Student: The target is an HTH LytTR-type domain-containing protein from Intestinibaculum porci, possibly just one domain of it, and the binder is a nanobody, numbered sequentially along its chain.

Target: MMKIIDMNQMKEIKLEKHEIIYTESYLNTLHIYTAKAHYTIKGHLPAFCEQASLVRVHESYAINLRYLYDFDNHDVFLLNYDVRLPIGITYRTTFQDAYKHYFEE

Starting nanobody: QVQLQESGGGLVQAGGSLRLSCKASGITLSRYVTTWYRQAPGKERELVALITPGGPTDTVDSVKGRFTISRDNVQNTVYLEMNNLKPEDTAVYYCNAQKIGSGLQYWGQGTQVTVSS

Here is the predicted structure of the unmutated complex.
């Protein structure tokens, strides 16, 4: 259970980690996408990833491996929203290690 | 030797229920995306439902609310629970397992579902 302050509703929202599909960073703002809703908070992606158990795949994106259904050399593909997100070159090893730990080990 | 074996098909009246099973040997389904497809005579094969290794699922709109996909990791089996069946659900149902990040996939032989009016 996480508590966030959604900038759009200006109130505290209770959010389960497993509900988060992916997060996009833009300036000092994080866009949190779940199956139910889109939330916007102030924050920085690295700290939020640790808190929410997300995996960085790009300078601007972190994903929940729970929703991963495929990837190739360039993109990850997530359930819900039909989302394709780029894998940043500097994040390739981080993603591959997290993927192996989550699915193969 | 990898095998996917579907079972649970049959003849059922409209409004009835069936549970299909896809039992795997030679691979561990919790490490694959498992998908149910169906193919009616004269039509192209279509996706019905899938389940990821992580657990989340998706279903096609035409069966949403009526069909549920699930996985039993101990039995290494994926299920398709079909409720409120309609004649248009009549098809051969196939189980597919695909490894994420690879073109590697396996198919079952299919199980017939026939829904009568």

Where do they meet?

Tutor: The site spans the target's helix residues Arg66, Tyr67, Tyr99 and Phe103, a strand from Tyr69 to Phe71, and loop residues including Leu68 and Leu79. All structures and binding effects here are model predictions, and experiments might disagree. Each variant is compared with the reference, the best design so far.

Student: The binder's Val33 in CDR1 rests on target Tyr69, and its Asp58 in CDR2 grazes Leu79. With valine 33 to isoleucine and aspartate 58 to glutamate, is predicted binding up, down or flat?

Tutor: Far down, so the reference stays. Both side chains grow only a little, but with no reliable pose, the contacts cannot explain the loss.

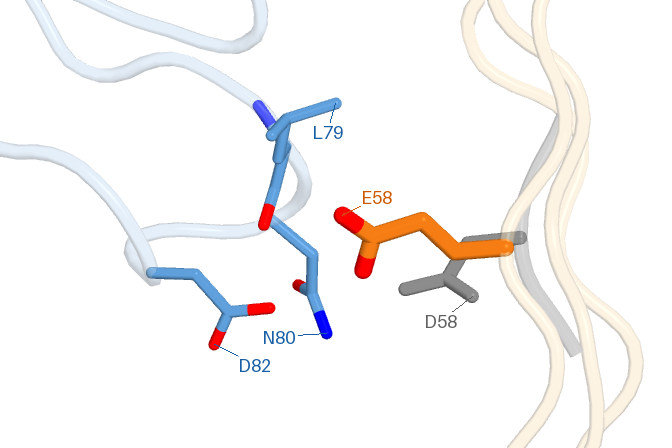
Aspartate 58 to glutamate near target Leu79, Asn80 and Asp82, with the old side chain gray, the new one orange and target residues blue. Dashes in these pictures mark polar contacts in a single prediction; the text counts only contacts that most of the models share.

Student: In CDR2, Leu50 touches target Leu79 and Pro53 touches Phe103. Suppose we have leucine 50 to phenylalanine and proline 53 to leucine. Is a poorer binder predicted?

Tutor: No, one about as good, and neither is kept. Phe50 adds target Tyr69 and Asn80, and Leu53 still meets Phe103. However, the binder's Thr52 and Arg31 lose contacts, perhaps cancelling any gain.

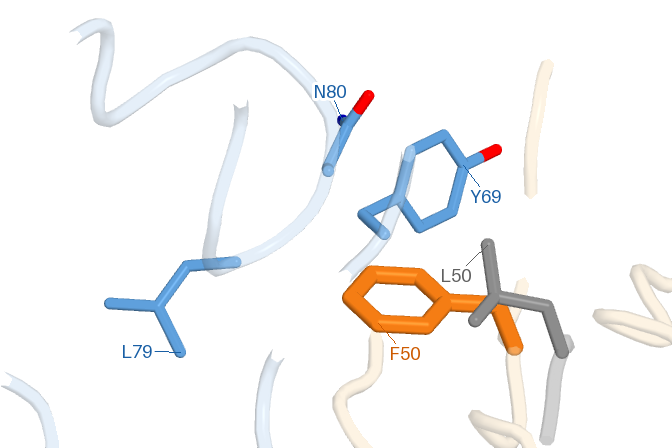
Leucine 50 to phenylalanine beside target Tyr69, Leu79 and Asn80.

Student: Ile100 in CDR3 sits against target Leu68, Tyr69, Asp70, Phe71, Tyr99 and Phe103, and its backbone hydrogen-bonds to Tyr99. Is modelled binding diminished by isoleucine 100 to methionine?

Tutor: No, it is enhanced, and this becomes the reference. Met100 touches the same residues without that hydrogen bond, and the binder's Leu50 gains Tyr69 while Thr52 and Arg31 lose contacts. A flexible, unbranched side chain may fit this largely aromatic pocket better.

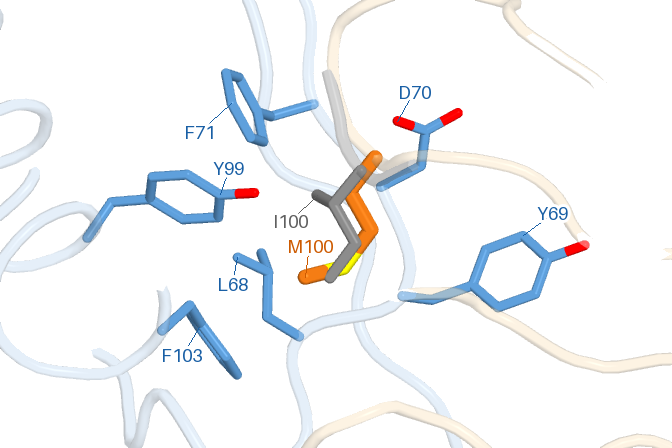
Isoleucine 100 to methionine among target Leu68, Tyr69, Asp70, Phe71, Tyr99 and Phe103.

Student: Pro53 lies on target Phe103, and the backbone of Gly101 in CDR3 hydrogen-bonds to target Asp70. Do proline 53 to histidine and glycine 101 to asparagine improve predicted affinity?

Tutor: No, it drops sharply, and both are discarded. No trustworthy pose emerges to show which is responsible.

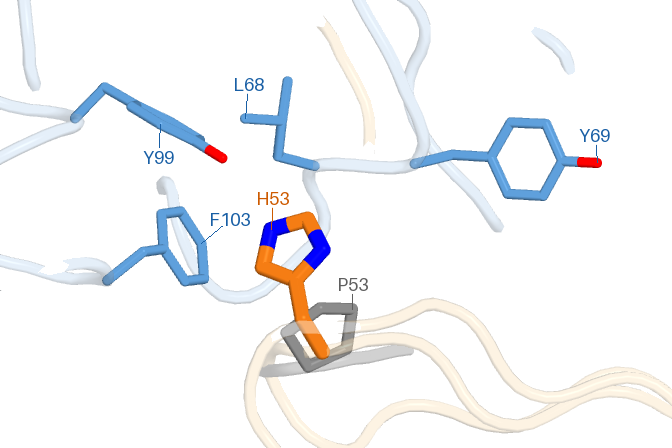
Proline 53 to histidine, with the variant overlaid on the earlier pose, near target Leu68, Tyr69, Tyr99 and Phe103.

Student: Met100 occupies the pocket, while its CDR3 neighbor Ser102 has no steady target contact. After methionine 100 to isoleucine and serine 102 to threonine, is computed binding up, down or flat?

Tutor: Down, so the reference holds. Ile100 recovers its backbone bond to target Tyr99, the binder's Leu50 loses Tyr69, and Thr102 makes no lasting contact. Undoing the methionine gain is the likely cause, though threonine could contribute.

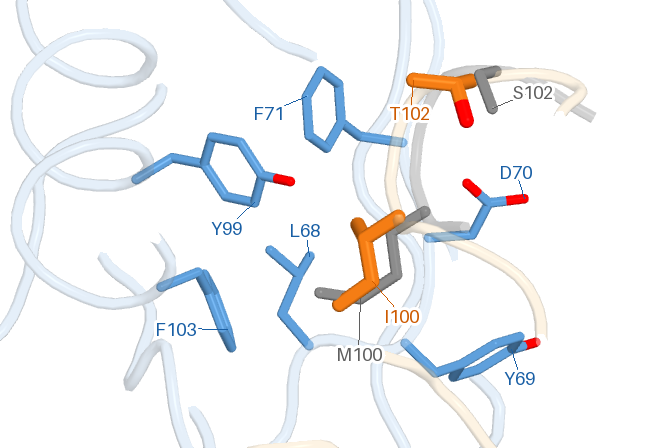
Methionine 100 to isoleucine and serine 102 to threonine, with target Leu68, Tyr69, Asp70, Phe71, Tyr99 and Phe103.

Student: Val33 meets target Tyr69, and Gly101 bonds to Asp70. Would valine 33 to isoleucine with glycine 101 to glutamine make a poorer binder in the model?

Tutor: Yes, far poorer, and neither is kept. The pose is too uncertain to interpret. Both positions have appeared in large losses, but always alongside another substitution.

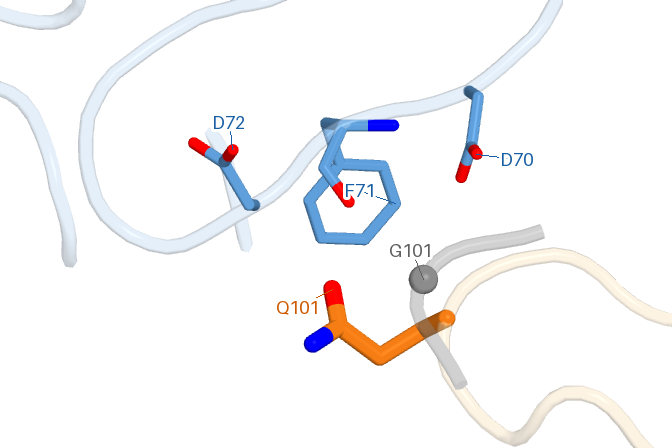
Glycine 101 to glutamine near target Asp70, Phe71 and Asp72.

Student: Pro53 touches target Phe103, and Asp58 now has no steady partner. Is predicted binding diminished with proline 53 to isoleucine and aspartate 58 to phenylalanine?

Tutor: No, it is enhanced, and both enter the reference. Ile53 keeps Phe103, Phe58 settles on target Leu79, and the binder's Thr52 regains Leu79 and a hydrogen bond to Arg66's backbone. Trading an idle charge for a hydrophobic contact plausibly helps, but the credit belongs to the pair.

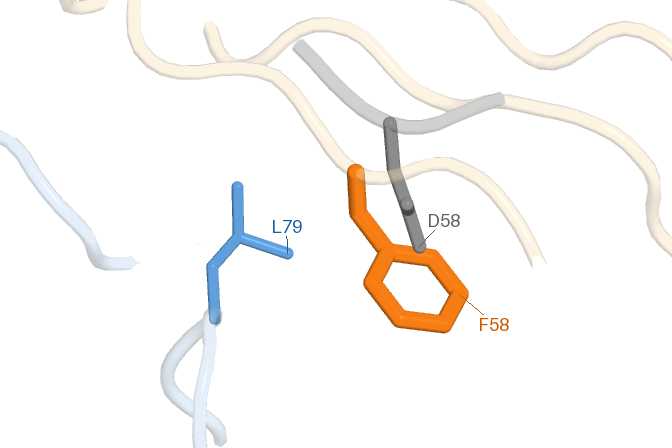
Aspartate 58 to phenylalanine beside target Leu79.

Student: Leu50 touches target Tyr69 and Leu79, and Met100 fills the pocket. Do leucine 50 to phenylalanine and methionine 100 to proline improve expected affinity?

Tutor: No, it drops, and the reference stands. Phe50 adds target Asn80, but Pro100 loses Leu68, Asp70 and Phe103, and the binder's Thr52 and Phe58 leave Leu79. Proline is probably too short for the pocket, although its effect is not isolated.

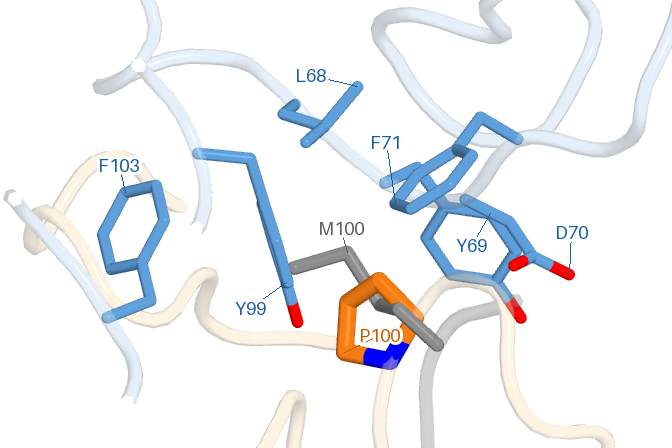
Methionine 100 to proline among target Leu68, Tyr69, Asp70, Phe71, Tyr99 and Phe103.

Student: Gly101 offers only its backbone bond to target Asp70. With glycine 101 to arginine alone, is predicted binding up, down or flat?

Tutor: Down, so glycine stays. Arg101 keeps that bond, leans on target Phe71 and hydrogen-bonds to Asn73, so the contacts don't explain the loss. The loop may need glycine's small size or backbone freedom.

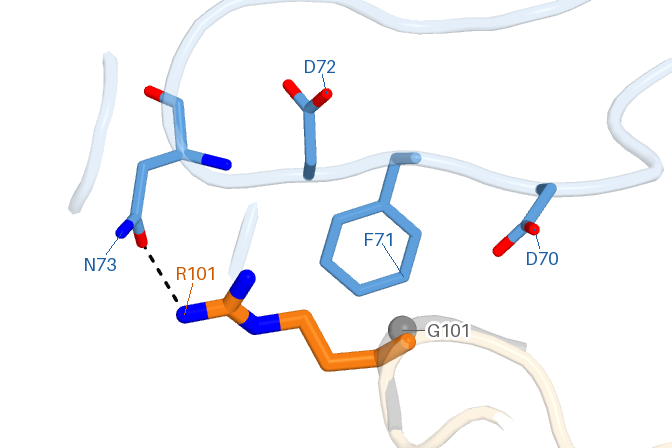
Glycine 101 to arginine near target Asp70, Phe71, Asp72 and Asn73.

Student: Gly54 in CDR2 only brushes target Arg66, Tyr102 and Phe103, and Gln98 in CDR3 hydrogen-bonds to Asp70. Suppose we have glycine 54 to lysine and glutamine 98 to lysine. Is a poorer binder expected?

Tutor: No, a better one, which becomes the reference. Lys54 lies along those same target residues and hydrogen-bonds to Tyr102's backbone, while Lys98 forms a salt bridge with Asp70. Either could outweigh the loss of the binder's Thr52 bond to Arg66. Lysine suits such spots because its hydrocarbon stem can pack while its charged tip finds an oxygen.

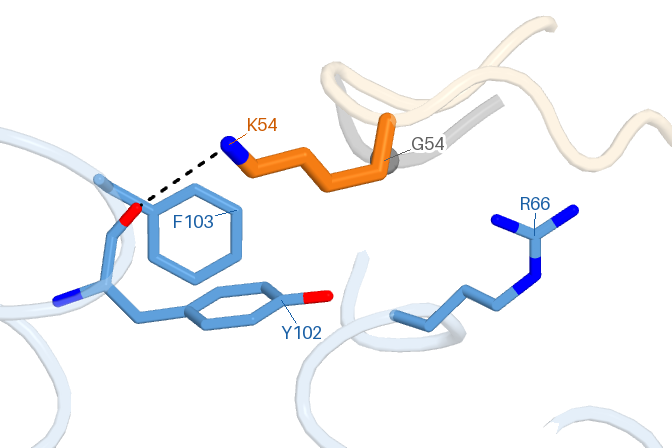
Glycine 54 to lysine beside target Arg66, Tyr102 and Phe103.

Student: Lys54 has those contacts, and Gly101 still bonds to target Asp70. Is modelled binding diminished by lysine 54 to isoleucine with glycine 101 to glutamate?

Tutor: Yes, diminished, and both are dropped. Ile54 keeps the packing but loses the bond to target Tyr102. Glu101 loses the Asp70 bond and sits near target Glu104, where like charges probably repel. Either substitution could be costly.

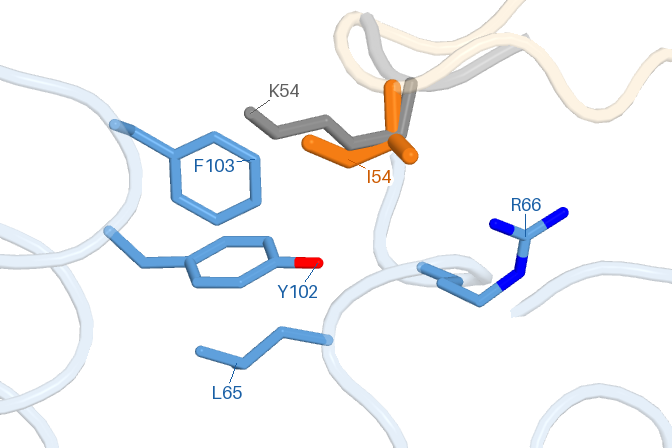
Lysine 54 to isoleucine near target Leu65, Arg66, Tyr102 and Phe103.

Student: Ile53 rests on target Phe103. Does isoleucine 53 to valine improve predicted affinity?

Tutor: No, it is steady, and isoleucine remains. Val53 still reaches Phe103, suggesting that the extra carbon matters little.

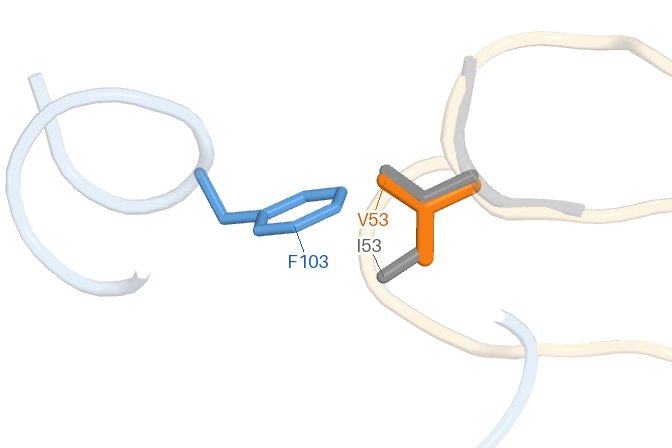
Isoleucine 53 to valine beside target Phe103.

Student: In the current reference, Phe58 touches target Leu79, Asn80 and Tyr81. After phenylalanine 58 to methionine, is computed binding up, down or flat?

Tutor: Flat, so the reference is unchanged. Met58 retains only Tyr81, so neither an aromatic ring nor the full set of contacts seems essential.

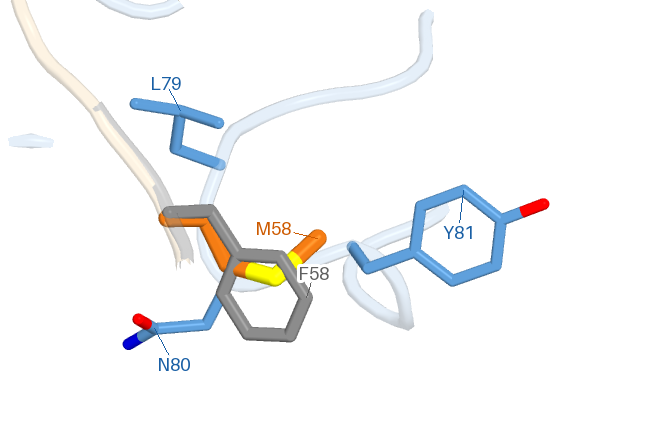
Phenylalanine 58 to methionine near target Leu79, Asn80 and Tyr81.

Student: From the same Phe58 on that target loop, would phenylalanine 58 to tyrosine give a poorer binder in the model?

Tutor: No, one about as good, and phenylalanine stays. Tyr58 touches target Asn80 and Tyr81 but not Leu79. The shared Tyr81 contact may be enough for all these side chains.

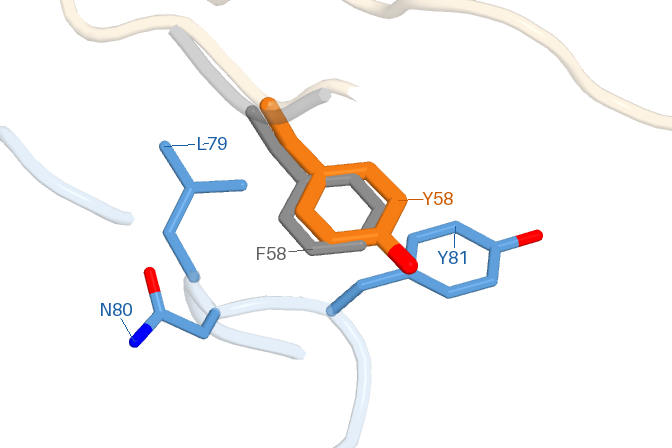
Phenylalanine 58 to tyrosine near target Leu79, Asn80 and Tyr81.

Student: Met100 still spans the pocket from target Leu68 to Phe103. Is predicted binding diminished in the methionine 100 to tyrosine variant?

Tutor: Yes, greatly, so methionine stays. Tyr100 hydrogen-bonds to the backbone of target Leu68 and, through its own backbone, to Tyr99. Yet it loses Phe103, and the binder's Gly101 loses its Asp70 bond. The rigid ring probably fits badly and displaces the loop.

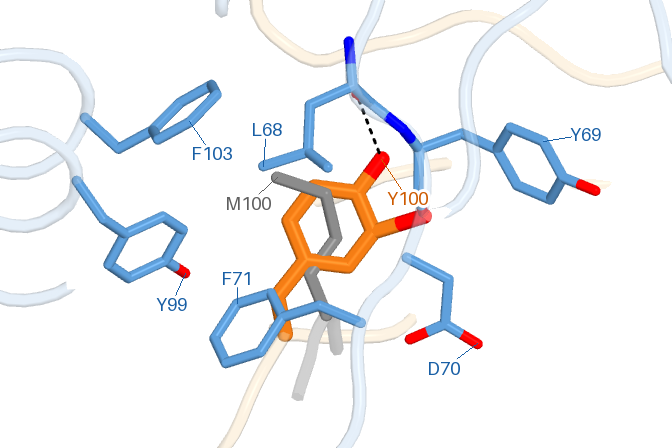
Methionine 100 to tyrosine among target Leu68, Tyr69, Asp70, Phe71, Tyr99 and Phe103.

Student: Val33 sits on target Tyr69, and Gly101 bonds to Asp70. Do valine 33 to isoleucine and glycine 101 to serine improve expected affinity?

Tutor: No, it drops, and neither is kept. Ile33 keeps Tyr69. Ser101 keeps the Asp70 bond and touches target Phe71, which the binder's Met100 loses. Even a small side chain may disturb this loop, though isoleucine could share the blame.

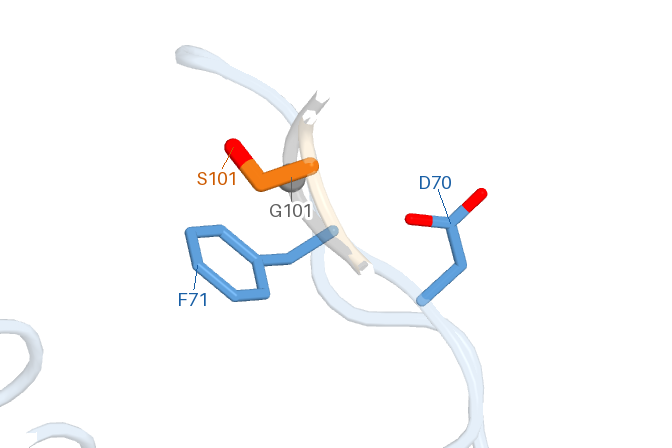
Glycine 101 to serine beside target Asp70 and Phe71.

Student: Which design is best overall?

Tutor: The one with proline 53 to isoleucine, glycine 54 to lysine, aspartate 58 to phenylalanine, glutamine 98 to lysine and isoleucine 100 to methionine. It is predicted to bind far better than the starting nanobody, with a confidently modelled interface.

Final nanobody: QVQLQESGGGLVQAGGSLRLSCKASGITLSRYVTTWYRQAPGKERELVALITIKGPTFTVDSVKGRFTISRDNVQNTVYLEMNNLKPEDTAVYYCNAKKMGSGLQYWGQGTQVTVSS

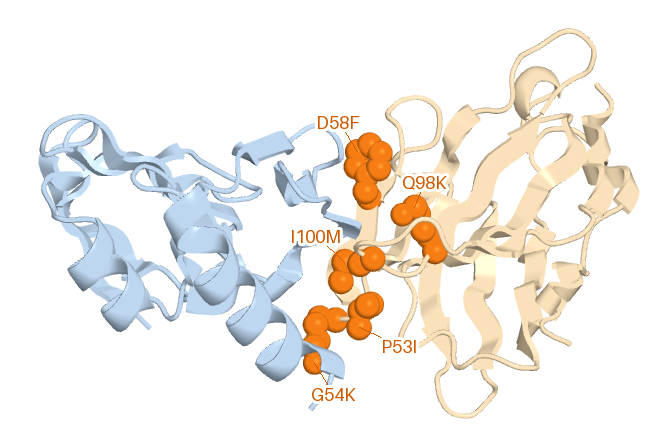
The whole final complex, with the target pale blue, the binder pale orange and side chains that differ from the start as orange spheres.

Student: What does this target want from a binder?

Tutor: The predictions favor a flexible hydrophobic side chain at binder position 100, with methionine the best tried in the pocket lined by target Leu68, Tyr69, Phe71, Tyr99 and Phe103. Beside it, they favor Gly101 and Lys98, both engaging target Asp70. Lys98 is supported only jointly with Lys54, which packs on target Arg66, Tyr102 and Phe103.

In CDR2, isoleucine or valine at 53 suits target Phe103, and phenylalanine, methionine or tyrosine at 58 suits the loop around Tyr81. The binder's Val33 and Leu50 cover target Tyr69, Thr52 meets Leu79, Pro56 lies on Arg66 and Tyr67, and framework Leu47 joins Leu50 on Tyr81.

The predictions disfavor tyrosine at binder position 100 and, less certainly, proline. Every variant replacing Gly101 fares worse, as does every variant with Ile33, though only arginine at 101 appears alone. Throughout, a good fit seems to count for more than added contacts.